# Interface mutations in a minibinder against the protease Prp

The starting design was a 64-residue minibinder that laid an N-terminal loop and two helices against ribosomal processing cysteine protease Prp from Eubacteriaceae.

Target sequence: MITCNFQREDGMIKSLVVNGHSGYDDIGKDIVCAAVSTLTISAINGLLEYVKLEFYYKVNEDGFLEFRIPEIYDDKQFTKAKAILETLYLGLKSIEKEYESYVKVVG

Starting binder sequence: MIYYLDDEVIEEFKELIEDLVVKRALEYIEKLSDEDVEELKEAVEEFVKNAKKNAENFAKLPLG

Folding the sequences together gives this model.
Amino acid sequence: MITCNFQREDGMIKSLVVNGHSGYDDIGKDIVCAAVSTLTISAINGLLEYVKLEFYYKVNEDGFLEFRIPEIYDDKQFTKAKAILETLYLGLKSIEKEYESYVKVVG
Amino acid sequence: MIYYLDDEVIEEFKELIEDLVVKRALEYIEKLSDEDVEELKEAVEEFVKNAKKNAENFAKLPLG
């Protein structure tokens, strides 16, 4: 099971920790694991390259991913980051709903 | 970690991304109010573009 743990402050997503393996299928066939990776990396890319936000993130080969969002003072950056992060959350919730035994979203 | 996928599951994976992610994100955009929307729409569309690109060209990529 993959666990996606979001933490929020005042409704704003401030961090995500992704742990575990889905166990849906073998390596090379695990579309659930691929979908979680695709969404999380796409969000990090959007925050780095589109929002141009500097933030802490860590990813390793064991399916671990973590990021932490700093305080954002620019209104346009804040709006863009919030939109990306909430869309990430909704996408992961959709995967959780379809693959309940393999993905859990908390927060 | 990013996995690359065997050819036999690529179409199922693309359908998963389209149905559970892309369509949901576009529905979210439609529900946003018009007054605050342009920055929100651009951000969500960028996320969708990245997800489609990553799904279409799924391969083992180093992260960072």

The loop ran past target G28, C33 and S37. Helix 1 covered target I31, A34 and A35 and continued past E98 to L90, while helix 2 set binder F47 among target L39, A43, T87 and L88. All structures and binding outcomes described here were predicted computationally, not measured. Each mutant of the binder was compared with the baseline, the best design up to that point.

## The N-terminal loop and helix 2

Y3->F removed the hydroxyl from a loop residue that touched target C33. Predicted binding was essentially unchanged. The ring moved to target I41 and E61, apparently trading one contact surface for a comparable one.

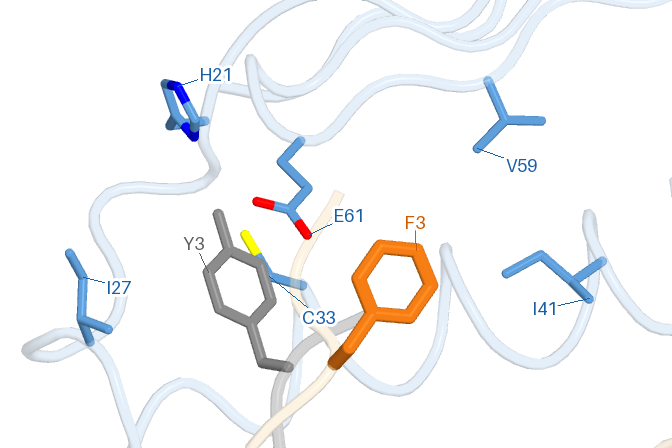
Y3->F is shown near target C33, I41 and E61, with the old side chain gray, the new one orange and target residues blue. Each close-up shows one of several predicted models, with close polar atoms joined by dashes; the discussion ignores those that don't recur across predictions.

E42->D shortened a helix 2 residue that hydrogen-bonded to target Y50. Against the baseline, the mutant ranked about equally for predicted binding. Aspartate scarcely reached the tyrosine, suggesting that the bond contributed little.

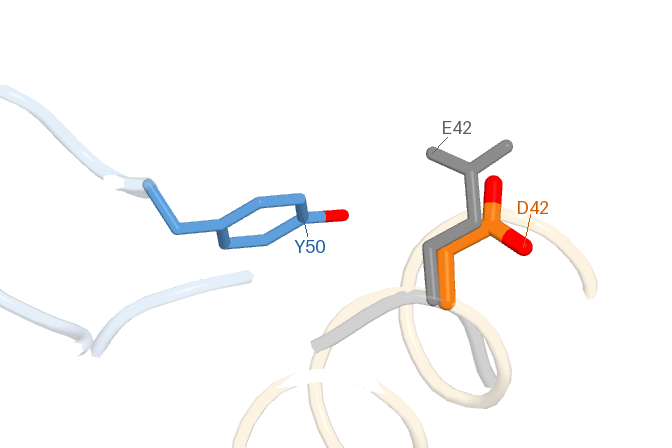
E42->D is shown beside target Y50.

M1->Q, E46->V and N54->V were made together. The loop methionine had bonded through its backbone to target S37; in helix 2, the glutamate had rested on target Y50 and the asparagine had hydrogen-bonded to target S42. The mutations produced tighter predicted binding and were carried forward. Binder Q1 met target E61, V46 stayed on target Y50, and V54 lay against target T38 and I41. Valine may suit these largely nonpolar surfaces, although no mutation was tested alone.

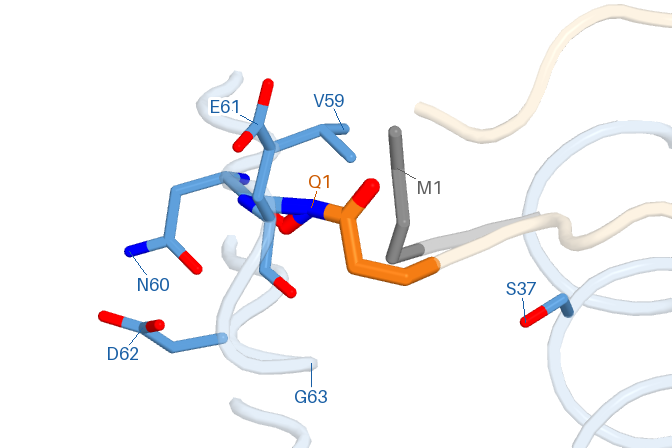
M1->Q is shown near target S37 and E61.

The next mutant combined I2->T, V21->A, E39->S and F47->P. Binder I2 had no stable partner, V21 touched target L39, E39 formed a salt bridge with target K76, and F47 filled its hydrophobic site. Upon mutation, the complex was predicted to form far less readily. No reliable binding arrangement emerged. Proline probably both emptied the site and disturbed helix 2, but the other mutations may have contributed.

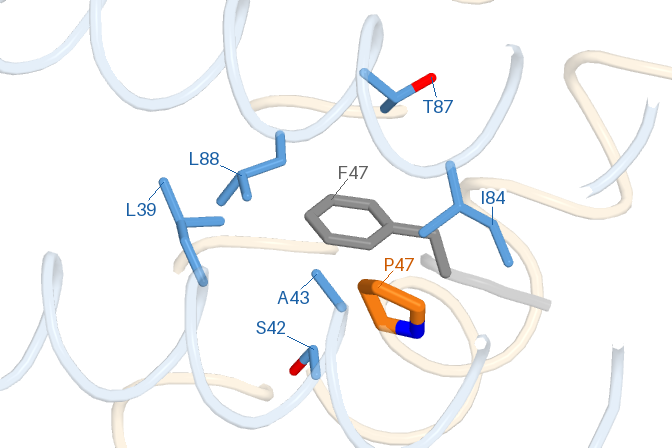
F47->P is overlaid on the earlier design's pose, among target L39, A43, T87 and L88.

## The two helices and their connecting loop

L20->H replaced a helix 1 leucine lying against target S94 and E98. The predicted outcome was a far tighter binder, which became the baseline. Histidine hydrogen-bonded to both residues and also touched target I95. It likely satisfied polar groups that leucine could only cover.

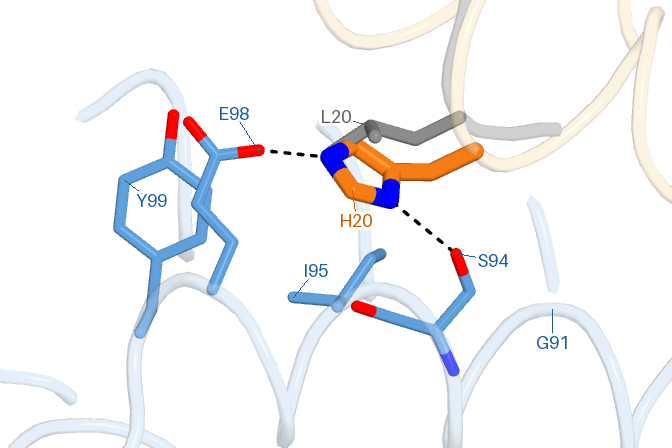
L20->H is shown with target S94, I95 and E98.

L40->A trimmed a helix 2 residue that contacted target T79 and A83. Predicted binding was greatly improved, and the mutation was kept. Alanine only grazed those residues, while binder R24 gained contacts with target L90 and G91. Removing bulk may have let the helices settle better, since the local contacts alone did not explain the gain.

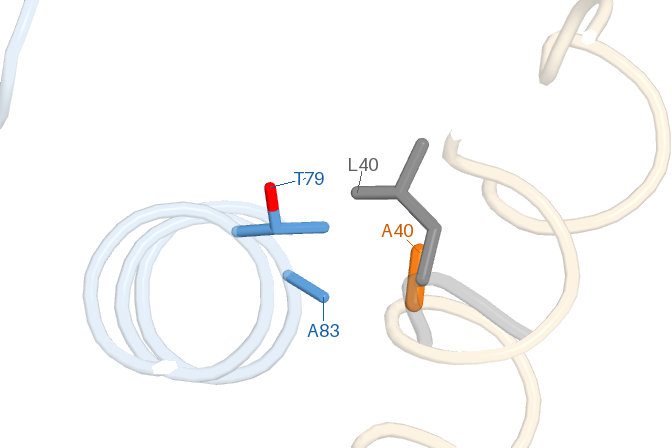
L40->A is shown opposite target T79 and A83.

D36->L altered a connecting-loop residue that touched target T79. The mutant ranked about level with the baseline for computed binding and was not retained. Leucine also reached target D75 and K76, but these charged residues presumably offered it little hydrophobic burial.

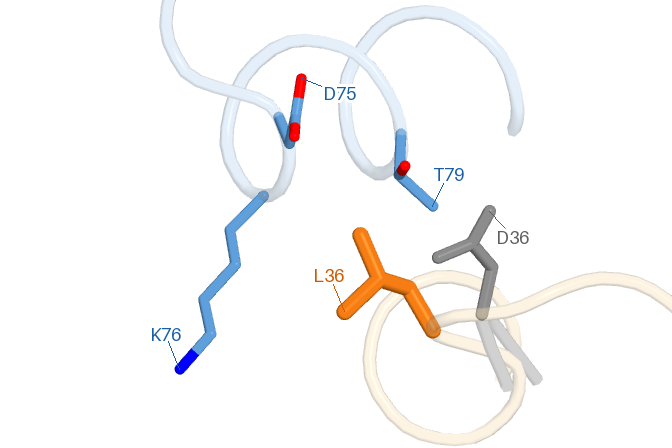
D36->L is shown with target D75, K76 and T79.

V21->A, now alone, shrank the helix 1 side chain facing target L39. It produced roughly equivalent modelled binding. Alanine preserved the contact, so the extra methyl groups of valine appeared dispensable.

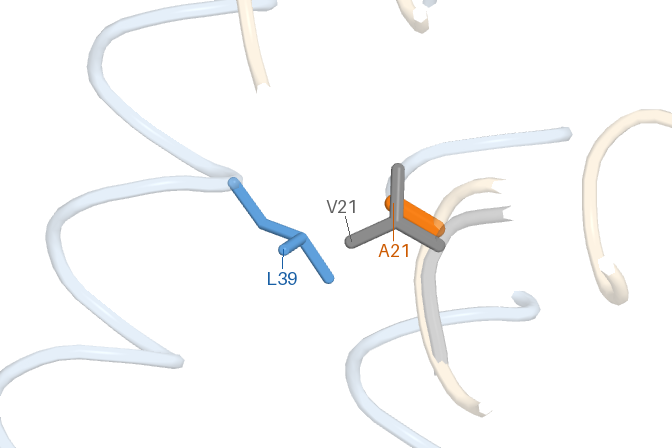
V21->A is shown beside target L39.

## The N-terminal loop and the helical faces

Y3->F was revisited in the current baseline, where the tyrosine touched target I27. The complex was predicted to form about as readily. Phenylalanine kept that contact and added target A34, again suggesting little role for the hydroxyl.

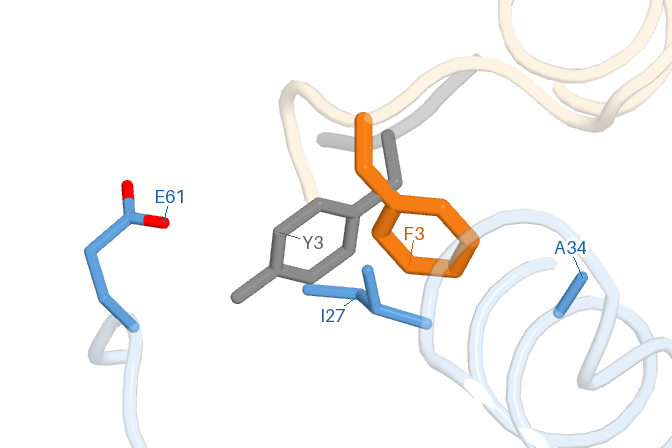
Y3->F is shown near target I27 and A34.

Y3->F was then combined with V9->Q, D34->G and D36->L. Binder Y3 had touched target I27, V9 in helix 1 had touched target K29 and I31, and D36 had touched target T79; binder loop residue D34 had no regular partner. The result was a binder predicted to be tighter, and all four mutations entered the baseline. Q9 hydrogen-bonded to target D25 and the target K29 backbone. F3 lay against target G28, C33 and A34, L36 reached target D75, K76 and T79, and G34 remained free. The backbone bond to target G28 passed from binder D6 to Y4. Because Y3->F and D36->L had been neutral alone, the glutamine bonds were a plausible but unproven cause.

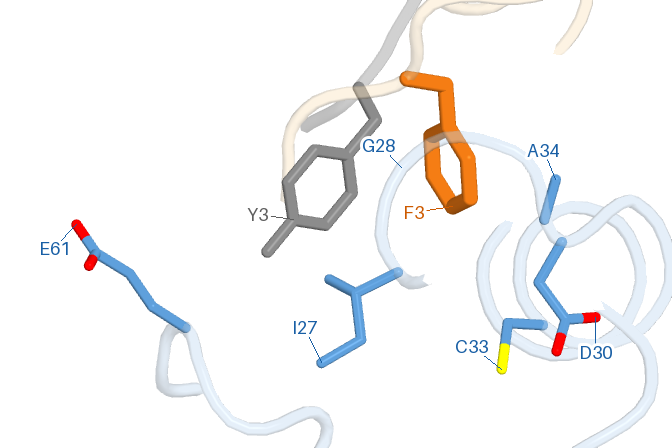
Y3->F is shown with target I27, G28, C33 and A34.

E12->V, V21->I, E39->R and A55->R spanned both helices. Binder E12 had hydrogen-bonded to target Y24, V21 had touched target L39, E39 had lain against target K76 and K80, and A55 had grazed target T38. Predicted binding was severely impaired. V12 touched target I31 but lost the hydrogen bond, I21 stayed on target L39, R39 placed positive charge beside target K76, and R55 found no lasting partner. Repulsion and the lost bond were both plausible contributors.

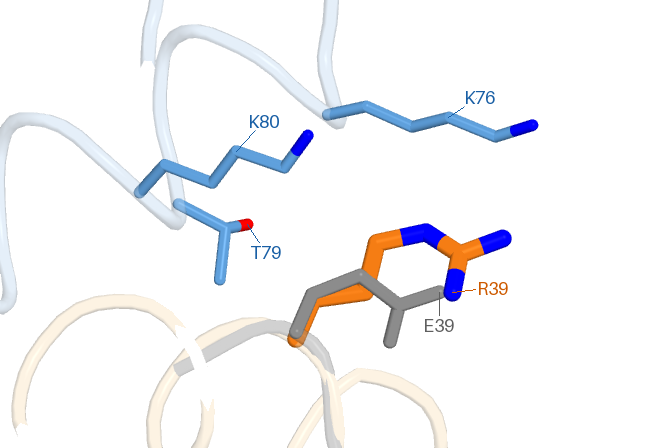
E39->R is shown near target K76, T79 and K80.

Q9->M, L16->Y and R24->A all fell in helix 1. Binder Q9 had bonded to target D25 and K29, L16 had touched target I31, A35 and Y99, and R24 had lain along target L90 and G91 while bonding to S94. The mutant ranked below the baseline for predicted binding. M9 touched target K29 without hydrogen bonds, Y16 exchanged target I31 for E98, and A24 retained only target L90. Lost polar bonds and reduced coverage may have combined.

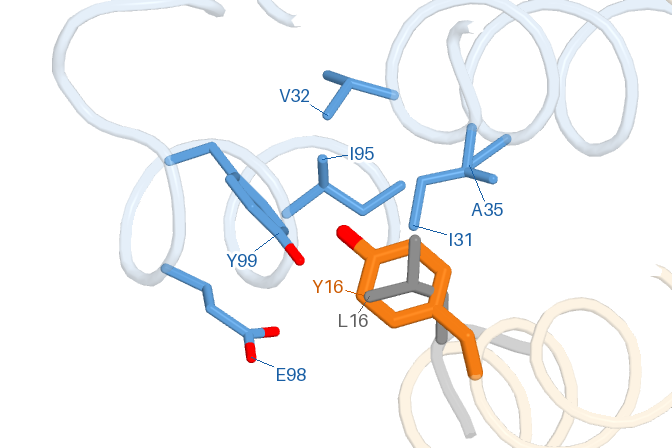
L16->Y is shown among target I31, A35, E98 and Y99.

F3->Y restored the hydroxyl to the ring lying against target G28, C33 and A34. It produced essentially equivalent predicted binding. Tyrosine bonded to the target A34 backbone but left C33, perhaps an even exchange.

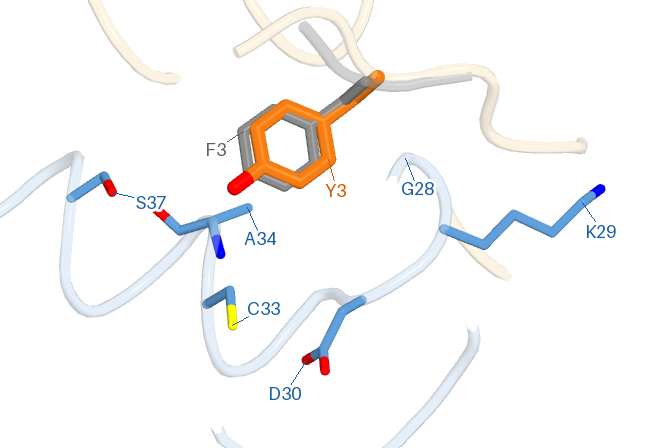
F3->Y is shown with target G28, C33 and A34.

Y4->H, Y28->L, E39->D and F47->S were introduced together. Binder Y4 had shared a backbone bond with target G28, Y28 had touched target A83, E86 and L90, E39 had adjoined target K76 and K80, and F47 had occupied the hydrophobic site. Upon mutation, the complex was expected to form less readily. H4 and D39 kept the earlier contacts, L28 met target T87 and L90, and S47 retained only target T87. Loss of the buried ring was the likeliest cause, though it was not isolated.

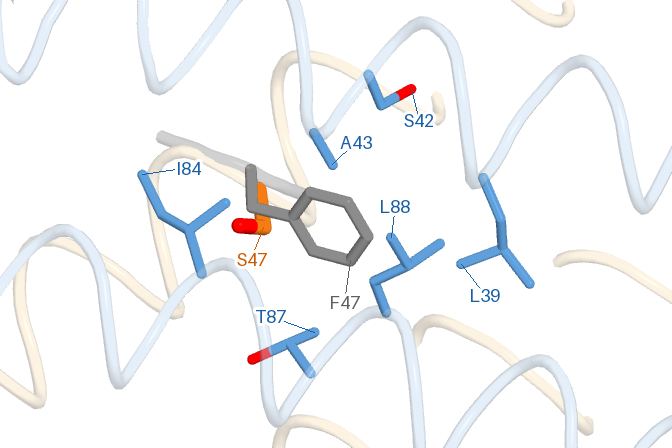
F47->S is shown among target L39, I84, T87 and L88.

## Helix 1 and flanking positions

F3->L, E12->D and R24->N each shortened a side chain. Binder F3 had touched target G28, C33 and A34, E12 had bonded to target Y24, and R24 had covered target L90, G91 and S94. The predicted outcome was a looser binder. L3 exchanged target C33 for K29, D12 lost its bond and only brushed target I31, and N24 still bonded to target S94 but left G91. Binder Q9 also lost its bond to target D25. Reduced reach at several sites may have been responsible.

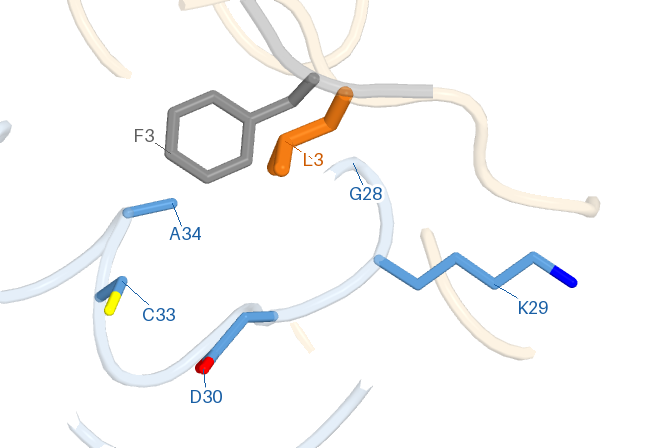
F3->L is shown near target G28, K29, C33 and A34.

R24->I replaced the same arginine, which lay along target L90 and G91 and bonded to S94. Computed binding was about unchanged. Isoleucine touched all three without a hydrogen bond, suggesting that coverage mattered more here than charge.

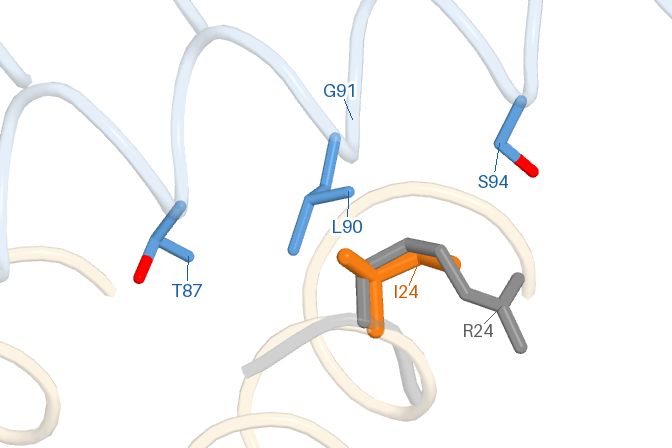
R24->I is shown with target L90, G91 and S94.

I2->L, L16->K, A40->S and A55->P were combined. Binder L16 had contacted target I31, A35 and Y99, whereas I2 had only skimmed target G28, A40 target T79 and A83, and A55 target T38. Against the baseline, the mutant ranked lower for predicted binding. K16 formed a salt bridge with target E98 and a hydrogen bond with target Y99, leaving the nonpolar patch. L2 and S40 remained marginal, and P55 made no consistent contact. Proline may have strained helix 2, but its effect could not be separated from the others.

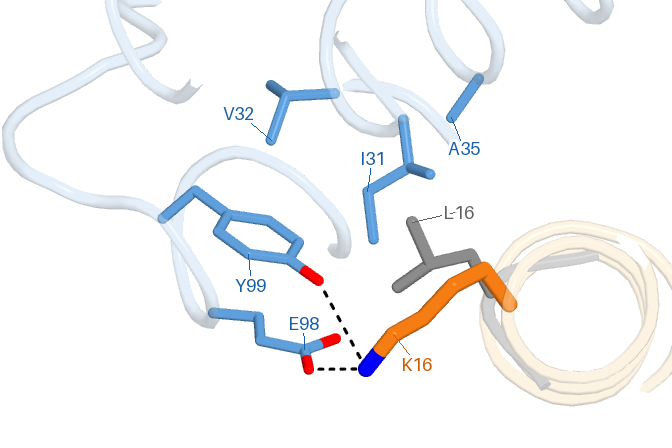
L16->K is shown among target I31, A35, E98 and Y99.

L16->Q changed only the leucine facing target I31, A35 and Y99. It produced modelled binding comparable to the baseline. Hydrogen bonds to target E98 and Y99 apparently offset the lost nonpolar contacts, so leaving that patch was not necessarily costly.

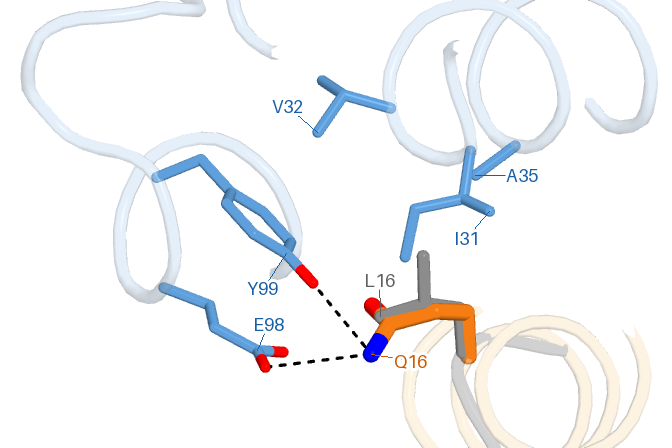
L16->Q is shown with target I31, A35, E98 and Y99.

## The whole interface

The best design carried M1->Q, Y3->F, V9->Q, L20->H, D34->G, D36->L, L40->A, E46->V and N54->V. It was predicted to bind far better than the starting design, with a confidently modelled interface.

Final binder sequence: QIFYLDDEQIEEFKELIEDHVVKRALEYIEKLSGELVEEAKEAVEVFVKNAKKVAENFAKLPLG

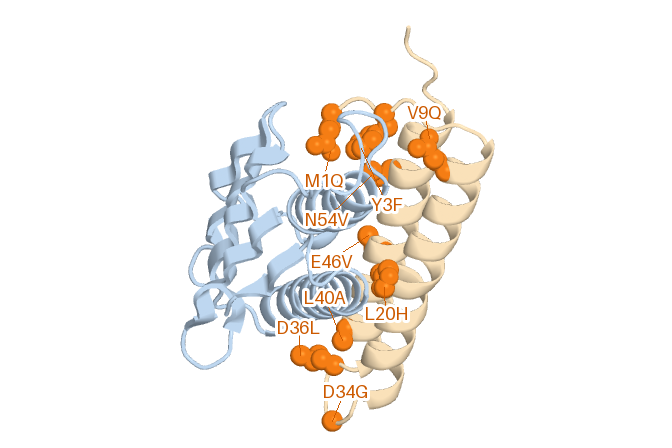
The final complex is shown with the target pale blue, the binder pale orange and side chains that differ from the start as orange spheres.

The predictions favored a hydrophobic center with polar bonds around it. In the center, binder F13 covered target I31, A34 and A35, and binder F47 filled the site around target L39 and L88. The clearest single gains came from histidine at binder position 20, bonding to target S94 and E98, and from a small alanine at position 40. Combined mutants gave less direct support to valines at binder positions 46 and 54, and to Q9 and E12, polar side chains long enough to reach target D25 and Y24.

Binder position 3 accepted phenylalanine or tyrosine, position 16 leucine or glutamine, position 21 valine or alanine, and position 24 arginine or isoleucine. The predictions disfavored combinations that removed the F47 ring, put proline in helix 2, placed positive charge beside target K76, or gave up the bonds to target Y24 or D25.